The target was the IIA component of a phosphotransferase system from Vibrionales, or possibly one domain of it. Its binding site spread across several strands and the adjoining loops and helices, mixing hydrophobic and charged side chains with exposed backbone.

Target sequence: MVIQFSGGKIIVTPHEVVVRLGHDNRVTLQAQAEAITLMGKGANVMIANGSESKWSVKLDDEEQLSAIAQTLGCDLL

Starting antibody Fv: VH: QVQLVQSGAEVKKPGASVKVSCKASGYSFLEHMMHWVRQAPGQGLEWMGRIIIRDATTKYAPRLQDRVTMTRDTSTSTVYMELSSLRSEDTAVYYCARASDVRGSPFAVWGQGTTVTVSS VL: DVVMTQSPLSLPVTLGQPASISCKSSQSLLNEVFGNQLNWFQQRPGQSPRRLIYKGSNRSSGVPDRFSGSGSGTDFTLKISRVEAEDVGVYYCMQILQWPLTFGQGTRLEIK

Co-folded model of the target and the binder:
Amino acid sequence: MVIQFSGGKIIVTPHEVVVRLGHDNRVTLQAQAEAITLMGKGANVMIANGSESKWSVKLDDEEQLSAIAQTLGCDLL
Amino acid sequence: QVQLVQSGAEVKKPGASVKVSCKASGYSFLEHMMHWVRQAPGQGLEWMGRIIIRDATTKYAPRLQDRVTMTRDTSTSTVYMELSSLRSEDTAVYYCARASDVRGSPFAVWGQGTTVTVSS
Amino acid sequence: DVVMTQSPLSLPVTLGQPASISCKSSQSLLNEVFGNQLNWFQQRPGQSPRRLIYKGSNRSSGVPDRFSGSGSGTDFTLKISRVEAEDVGVYYCMQILQWPLTFGQGTRLEIK
């Protein structure tokens, strides 16, 4: 599953997420599904709170977050 | 070492419920998810669902969604799978399975299995 | 649902000879970042499944190097270069790309 957004693209499976930021993919963020929180209702943020790294990414709209939630099999808050 | 130890064999009548436990040790329980897989006698494997331990979020196989409930108890590092309205076709060995520490690669560690027999 | 089809379903093999098991998926299992979302399992008689191969071609820890996985997208193969007596059992492929997760029917490997 690949989701394009204004900051780059997000690659998602049931198990993990990669975010590639920028046109040249110079920044890569990674997390396990277990560490992801999806915040909707205007926030439009994907938060990773893993044991080895913590990060957040703002998305463009709630439809992008909903697609990520469906692929991971988790809730959109 | 990572271990998954399941509860003992169960014999149930049609219409009853069964609750199988899976006790985890040797790893950070809250940082993982647990899958359940079953196998009817002489048949293949069927994925039943999974639970994310940190927040108890579940995803179930559509065929079982109305009858399966997965829960966990973080104080005992134990996951539970409950199947209600049992039928004879629910006779199977039930396995819990966890992802490895290698990213995104589930089912590396399996419990020993729990035999559930549903008969009149 | 992603349908996983194994062939053959029954595989009699002479000790010391190679064995090959095919697994085909109803859609591509290749993720552009995470690779092929396919695992192979061995289930010996009376035992729990044991993961042999993950992401199409990576051997799990403790798995002998006579086991190898190959293929990509929709077509995958598990090979045993020289079958040993301990390899008797049922072999399953499993897609882990999308919900619900699904297994192939299994391939029963027996010694002739």

All structures and binding changes described here were predicted by computer, with none measured in the laboratory. Antibody residues are marked HC (heavy chain) or LC (light chain) and numbered sequentially along each chain; unmarked residues belong to the target.

In the starting model, the light chain covered the stretch from K9 to V18, the heavy chain met Q32 and E34, and both reached H15, L72 and G73. Each step made several replacements together in the parent sequence, the best design up to that point.

## Step 1: Four contact residues

For the variant with HC T57Q, HC P106A, LC E32D and LC W99S, predicted binding strength fell sharply. No reliable pose emerged. In the parent, HC T57 had rested on C74, HC P106 on H15, and LC E32 had formed a salt bridge with K9. LC W99 had covered P14, L72 and G73, a surface that serine was probably too small to span.

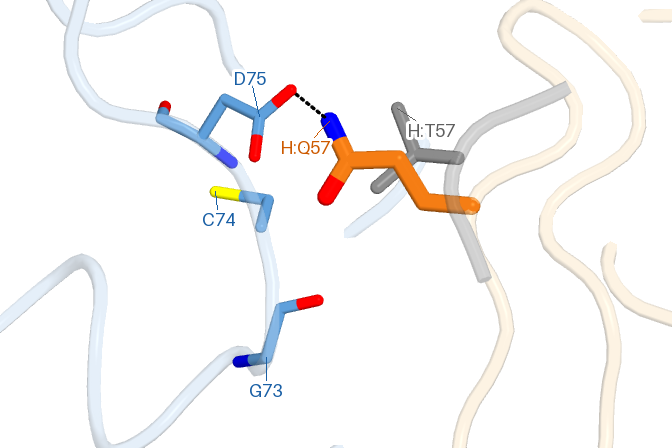
HC T57Q is shown near G73, C74 and D75, with the old side chain gray, the new one orange and target residues blue. Here and below, any dashes link polar atoms that lie close in one sampled model; the description keeps to bonds found in a majority of the models.

## Step 2: Heavy-chain charges

When HC R50Y, HC R103E, HC P106E and LC L97I were introduced, modelled binding was greatly weakened. The antibody could not be placed with confidence. HC R50 had hydrogen-bonded to the backbone of L72 and G73, a role suited to arginine's several donors. The new glutamates may also have been repelled by nearby E16.

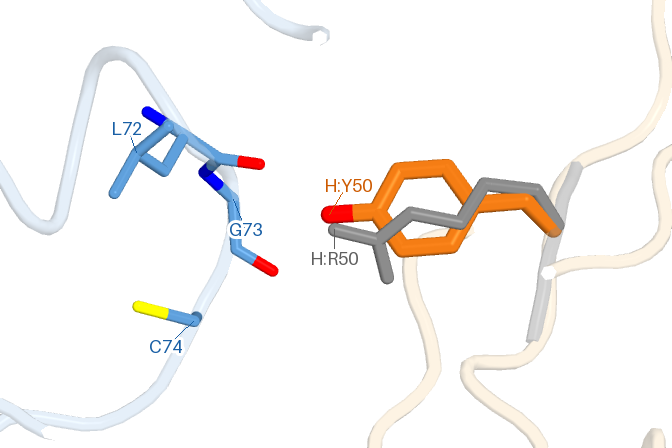
HC R50Y is overlaid on the parent's pose beside L72, G73 and C74.

## Step 3: Four aromatic rings

The variant carrying HC R50Y, HC R103Y, LC E32Y and LC I96F lost much of the parent's predicted interaction strength. Its pose was uncertain. Tyrosine could not preserve the LC E32 salt bridge to K9, and phenylalanine may have crowded H15, which LC I96 had held through packing and a backbone hydrogen bond.

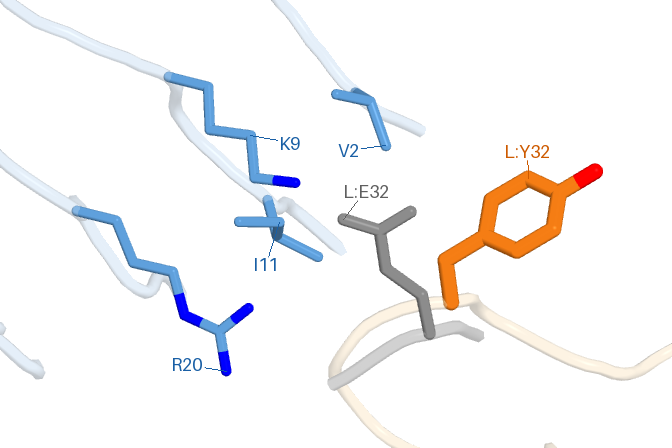
LC E32Y is overlaid on the parent's pose near V2, K9, I11 and R20.

## Step 4: The third loops of both chains

Together, HC G104S, LC I96V, LC Q98E and LC W99L were expected to weaken binding. HC S104 lost glycine's backbone hydrogen bond to Q32. LC L99 retained P14 but gave up L72, G73 and the hydrogen bond to the T71 backbone, and the salt bridge from LC K55 to E16 also disappeared. LC V96 and LC E98 kept the earlier contacts, making them less likely causes.

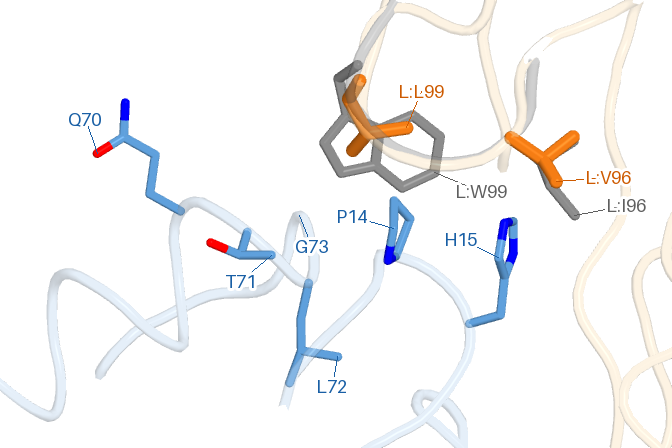
LC W99L and LC I96V are shown with P14, H15 and Q70 to G73.

## Step 5: Methionine and tyrosine

The sequence containing HC R103M and LC W99Y was predicted to bind about as tightly as the parent, which was retained. Methionine packed against E16 as well as Q32. Tyrosine lost the bond to T71 but still covered P14, L72 and G73, suggesting that an aromatic face could do much of tryptophan's work, although methionine may have offset a loss.

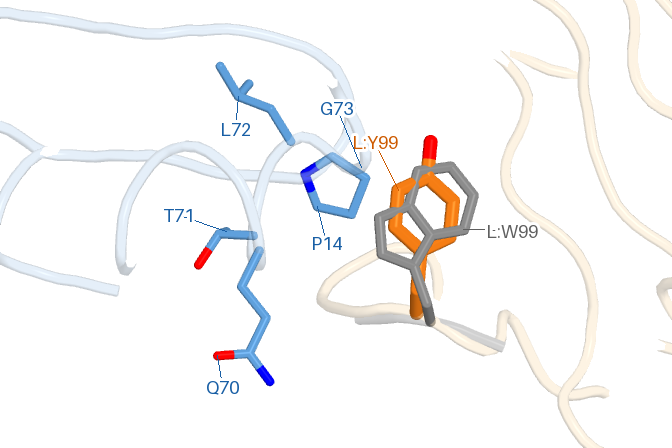
LC W99Y is shown beside P14 and Q70 to G73.

## Step 6: Redistributing arginines

For HC R50S, HC R54A, HC P106L and LC F34R, the computed verdict on binding was strongly unfavorable. No dependable complex was obtained. LC F34, in CDR-L1, had lain across I11, T13, E16, V17 and V18, and a flexible cation was probably a poor substitute for its flat ring. Serine was also unlikely to reach the backbone bound by HC R50.

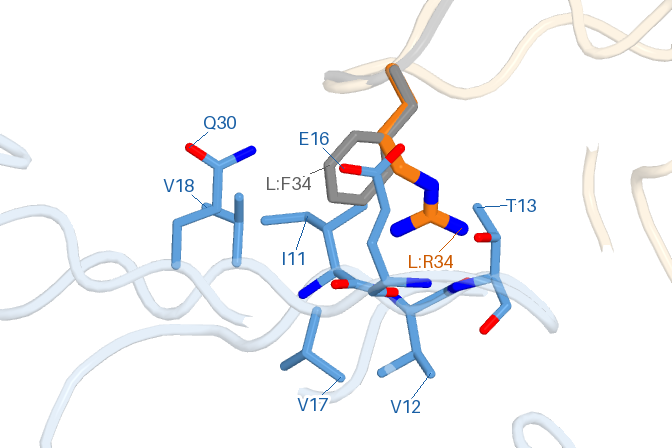
LC F34R is overlaid on the parent's pose near I11, T13 and E16 to V18.

## Step 7: The heavy-chain rim and CDR-L3

For the variant with HC S28T, HC H32F, HC R54G and LC I96V, predicted binding strength grew, and this became the parent sequence. The contacts did not explain the gain. HC position 28 stayed clear of the target, HC position 32 still grazed E34, and HC G54 lost a similarly faint touch. LC V96 kept its backbone bond to H15 without the packing, while LC K55 lost its salt bridge.

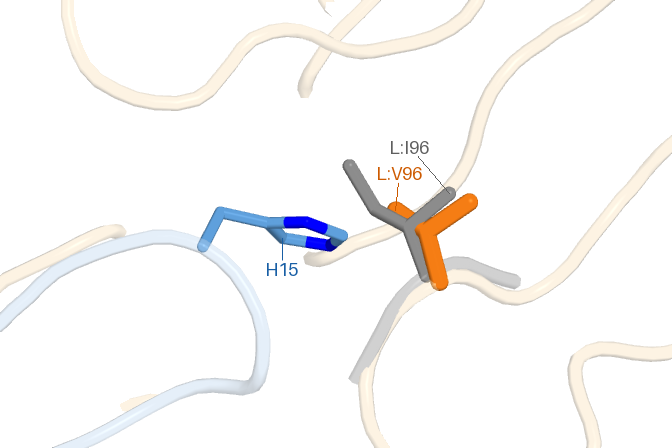
LC I96V is shown beside H15.

## Step 8: Three loops

When HC G54R, HC T57V, HC R103P and LC L101M were introduced, modelled binding improved, and all four were carried forward. LC M101 reached P14 and H15, where leucine had made no lasting contact, a plausible source of the gain. HC V57 kept the packing on C74, while HC P103 and the restored HC R54 only brushed the target. LC K55 regained E16 and LC V96 packed on H15 again, although LC E32 lost I11 and LC V33 lost V18.

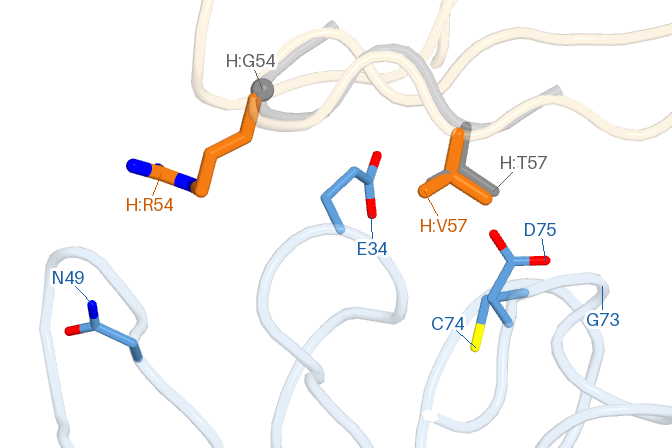
HC T57V and HC G54R are shown with E34, N49 and G73 to D75.

## Step 9: Neighbors in CDR-L1

The variant carrying HC P103D, LC E32Y, LC V33L and LC F34Y made a far weaker predicted interaction than the parent. It had no trustworthy pose. Enlarging three consecutive light-chain residues may have spoiled their fit over the strands around I11, and the charge that had paired with K9 was gone.

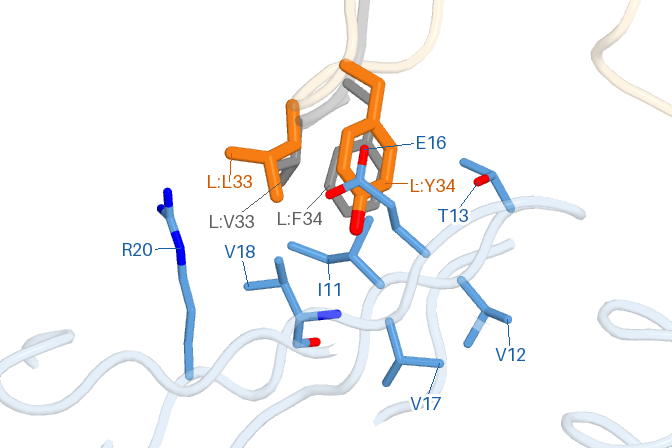
LC F34Y and LC V33L are shown near I11 to T13 and E16 to V18.

## Step 10: Around the target's H15

The expectation for HC P106K with LC V96Q was much weaker binding. LC Q96 preserved valine's contacts with H15, but lysine abandoned the packing that proline had supplied. HC M33 also lost its backbone bond to E34. Proline's compact ring may have both fitted the histidine and held CDR-H3 in shape.

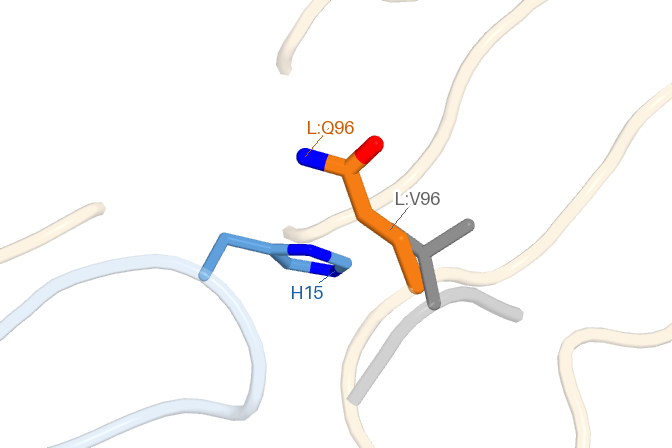
LC V96Q is shown beside H15.

## Step 11: Moving a proline in CDR-H3

The sequence containing HC S100P and HC P103R was predicted to bind more loosely. HC P100 packed against E34, which serine had not engaged, and HC R103 merely skimmed E16. LC E32 and LC V33 added packing too, but HC M33 lost its backbone bond to E34, which may have been worth more than the additions.

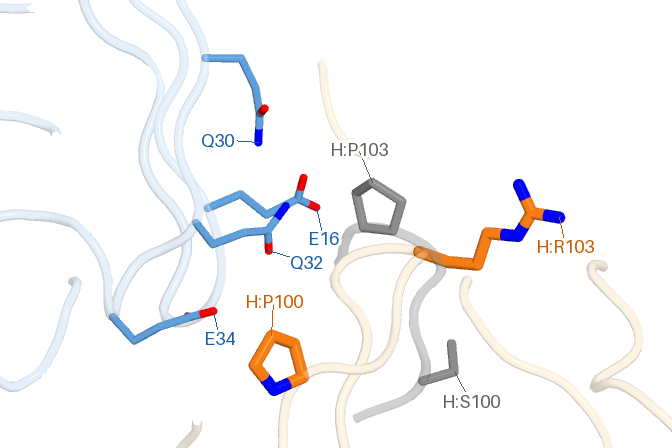
HC P103R and HC S100P are shown with E16, Q30, Q32 and E34.

## Step 12: Bulk and charge

For HC G104K, HC P106Y, LC N31D and LC F34W, the predicted effect on binding was highly unfavorable. The pose could not be established. The original residues had met Q32, H15, T13 and the patch around I11, respectively, and three larger side chains may have prevented that close approach.

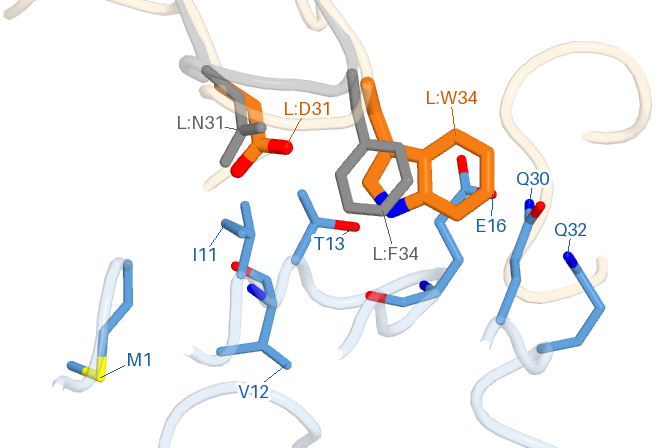
LC F34W and LC N31D are overlaid on the parent's pose near I11, T13, E16 and Q32.

## Step 13: Three asparagines and a lysine

For the variant with HC F32N, LC E32N, LC F34K and LC K55N, computed binding strength shrank greatly. No convincing pose was found. Neutral asparagines could not reproduce the salt bridges to K9 and E16, and lysine lacked the ring of LC F34; any of these changes could have contributed.

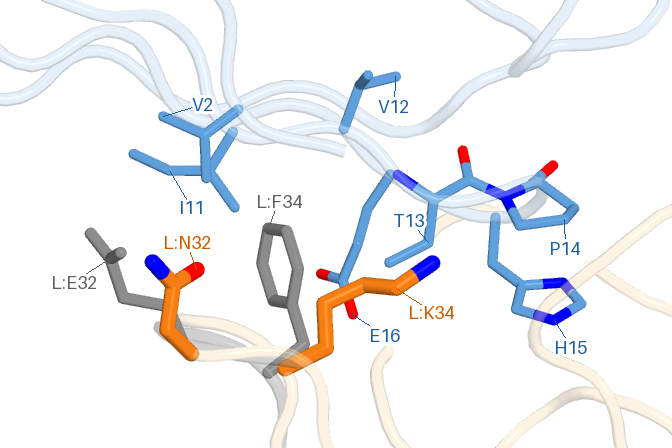
LC F34K and LC E32N are overlaid on the parent's pose near V2 and I11 to E16.

## Step 14: Histidine and glutamine

When HC R50H and HC P106Q entered the parent sequence, predicted binding was severely weakened. The shorter histidine scarcely reached L72 and G73 and lost the hydrogen bonds to their backbone, while HC I52 slipped off E34. HC Q106 still packed on H15, which pointed toward the missing arginine, although losing proline's rigidity may also have mattered.

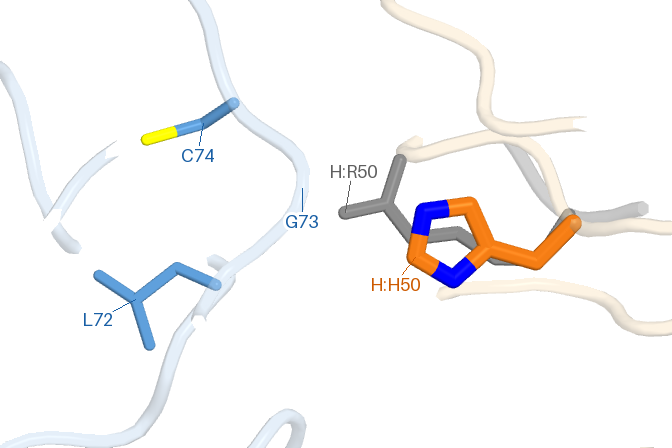
HC R50H is shown beside L72, G73 and C74.

## Step 15: Charges across both chains

The interaction made by the variant with HC I52R, HC P103H, LC E32Y and LC V96D lost a great deal of predicted strength. HC R52 added hydrogen bonds to the A33 and I36 backbone, LC D96 bonded to H15, and HC H103 made no stable contact. LC Y32 lay on V2 and I11 without the K9 salt bridge, and packing on T13, G73 and P14 was lost by LC N31, LC W99 and LC M101. The new bonds apparently did not repay this disturbance.

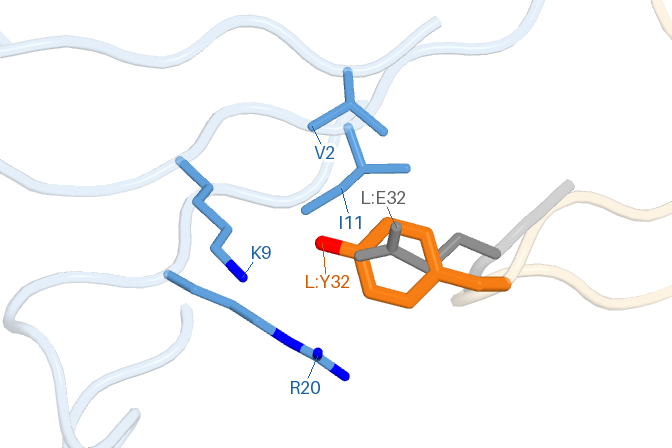
LC E32Y is shown with V2, K9, I11 and R20.

## Step 16: Modest changes in shape

Together, HC F32I, HC G104A, LC F34Y and LC L97I were expected to weaken binding greatly. Both isoleucines remained marginal contacts. LC Y34 gained hydrogen bonds to the V17 and V18 backbone but no longer packed on I11 or V17. HC A104 lost the backbone bond to Q32, as serine had, suggesting that this bond depended on glycine's small size or conformational freedom.

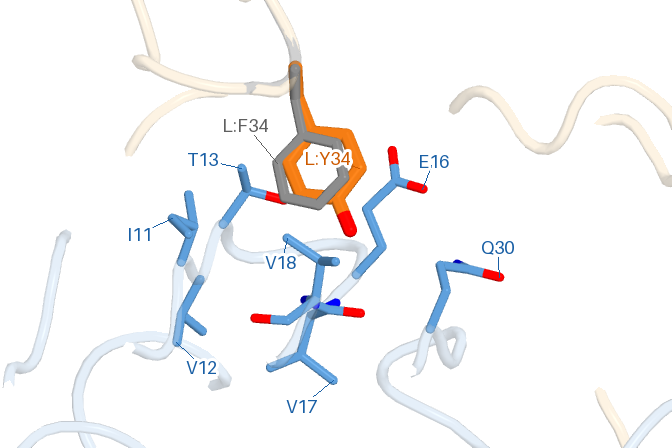
LC F34Y is shown near I11, T13 and E16 to V18.

## Step 17: Two positions in CDR-H1

The sequence containing HC L30T and HC M34I was predicted to bind more tightly, and both replacements were kept. Neither position held a steady contact with the target before or after, so contacts offered no explanation. An indirect effect on the loop bearing HC M33 was possible.

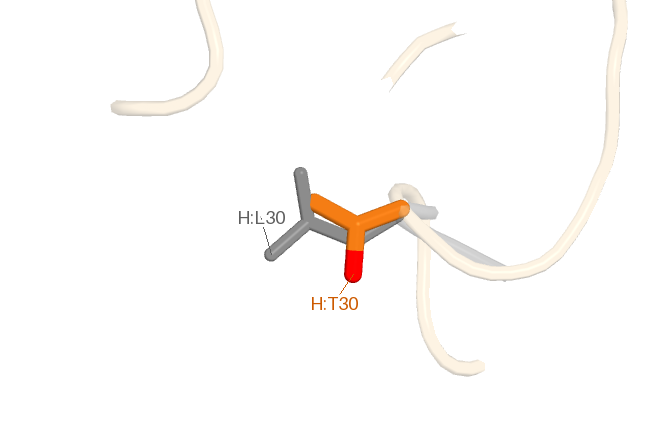
HC L30T is shown with no target residue close enough to draw.

## The resulting design

The best design came from step 17: VH: QVQLVQSGAEVKKPGASVKVSCKASGYTFTEFMIHWVRQAPGQGLEWMGRIIIRDAVTKYAPRLQDRVTMTRDTSTSTVYMELSSLRSEDTAVYYCARASDVPGSPFAVWGQGTTVTVSS VL: DVVMTQSPLSLPVTLGQPASISCKSSQSLLNEVFGNQLNWFQQRPGQSPRRLIYKGSNRSSGVPDRFSGSGSGTDFTLKISRVEAEDVGVYYCMQVLQWPMTFGQGTRLEIK

It carried HC S28T, HC L30T, HC H32F, HC M34I, HC T57V, HC R103P, LC I96V and LC L101M. Its interface was confidently modelled, and its predicted binding was far better than at the start.

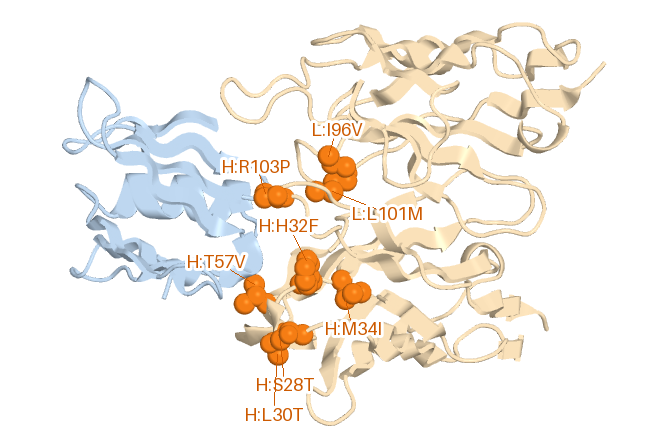
The final complex is shown with the target pale blue, the antibody pale orange and side chains that differ from the start as orange spheres.

## What the predictions favored

On the light chain, the predictions favored a plain aromatic ring at LC F34 over the strands, beside LC N31 and LC V33, with acidic LC E32 facing K9 and basic LC K55 facing E16. Around P14 and H15 they favored nonpolar packing from HC P106, LC V96 and LC M101, together with an aromatic residue at LC position 99. On the heavy chain, they favored the long hydrogen-bond donor HC R50 at the L72 and G73 backbone, hydrophobic HC I52 and HC V57 against E34 and C74, and backbone bonds from HC G104 to Q32 and HC M33 to E34.

Every variant that replaced HC R50, HC G104, HC P106, LC E32 or LC F34 had weaker predicted binding, although no replacement was tested alone. The predictions therefore argued against altering those residues, putting a small side chain at LC position 99, or trading established bonds for extra contacts. They favored keeping that core while adjusting the rim and the nonpolar packing beside it.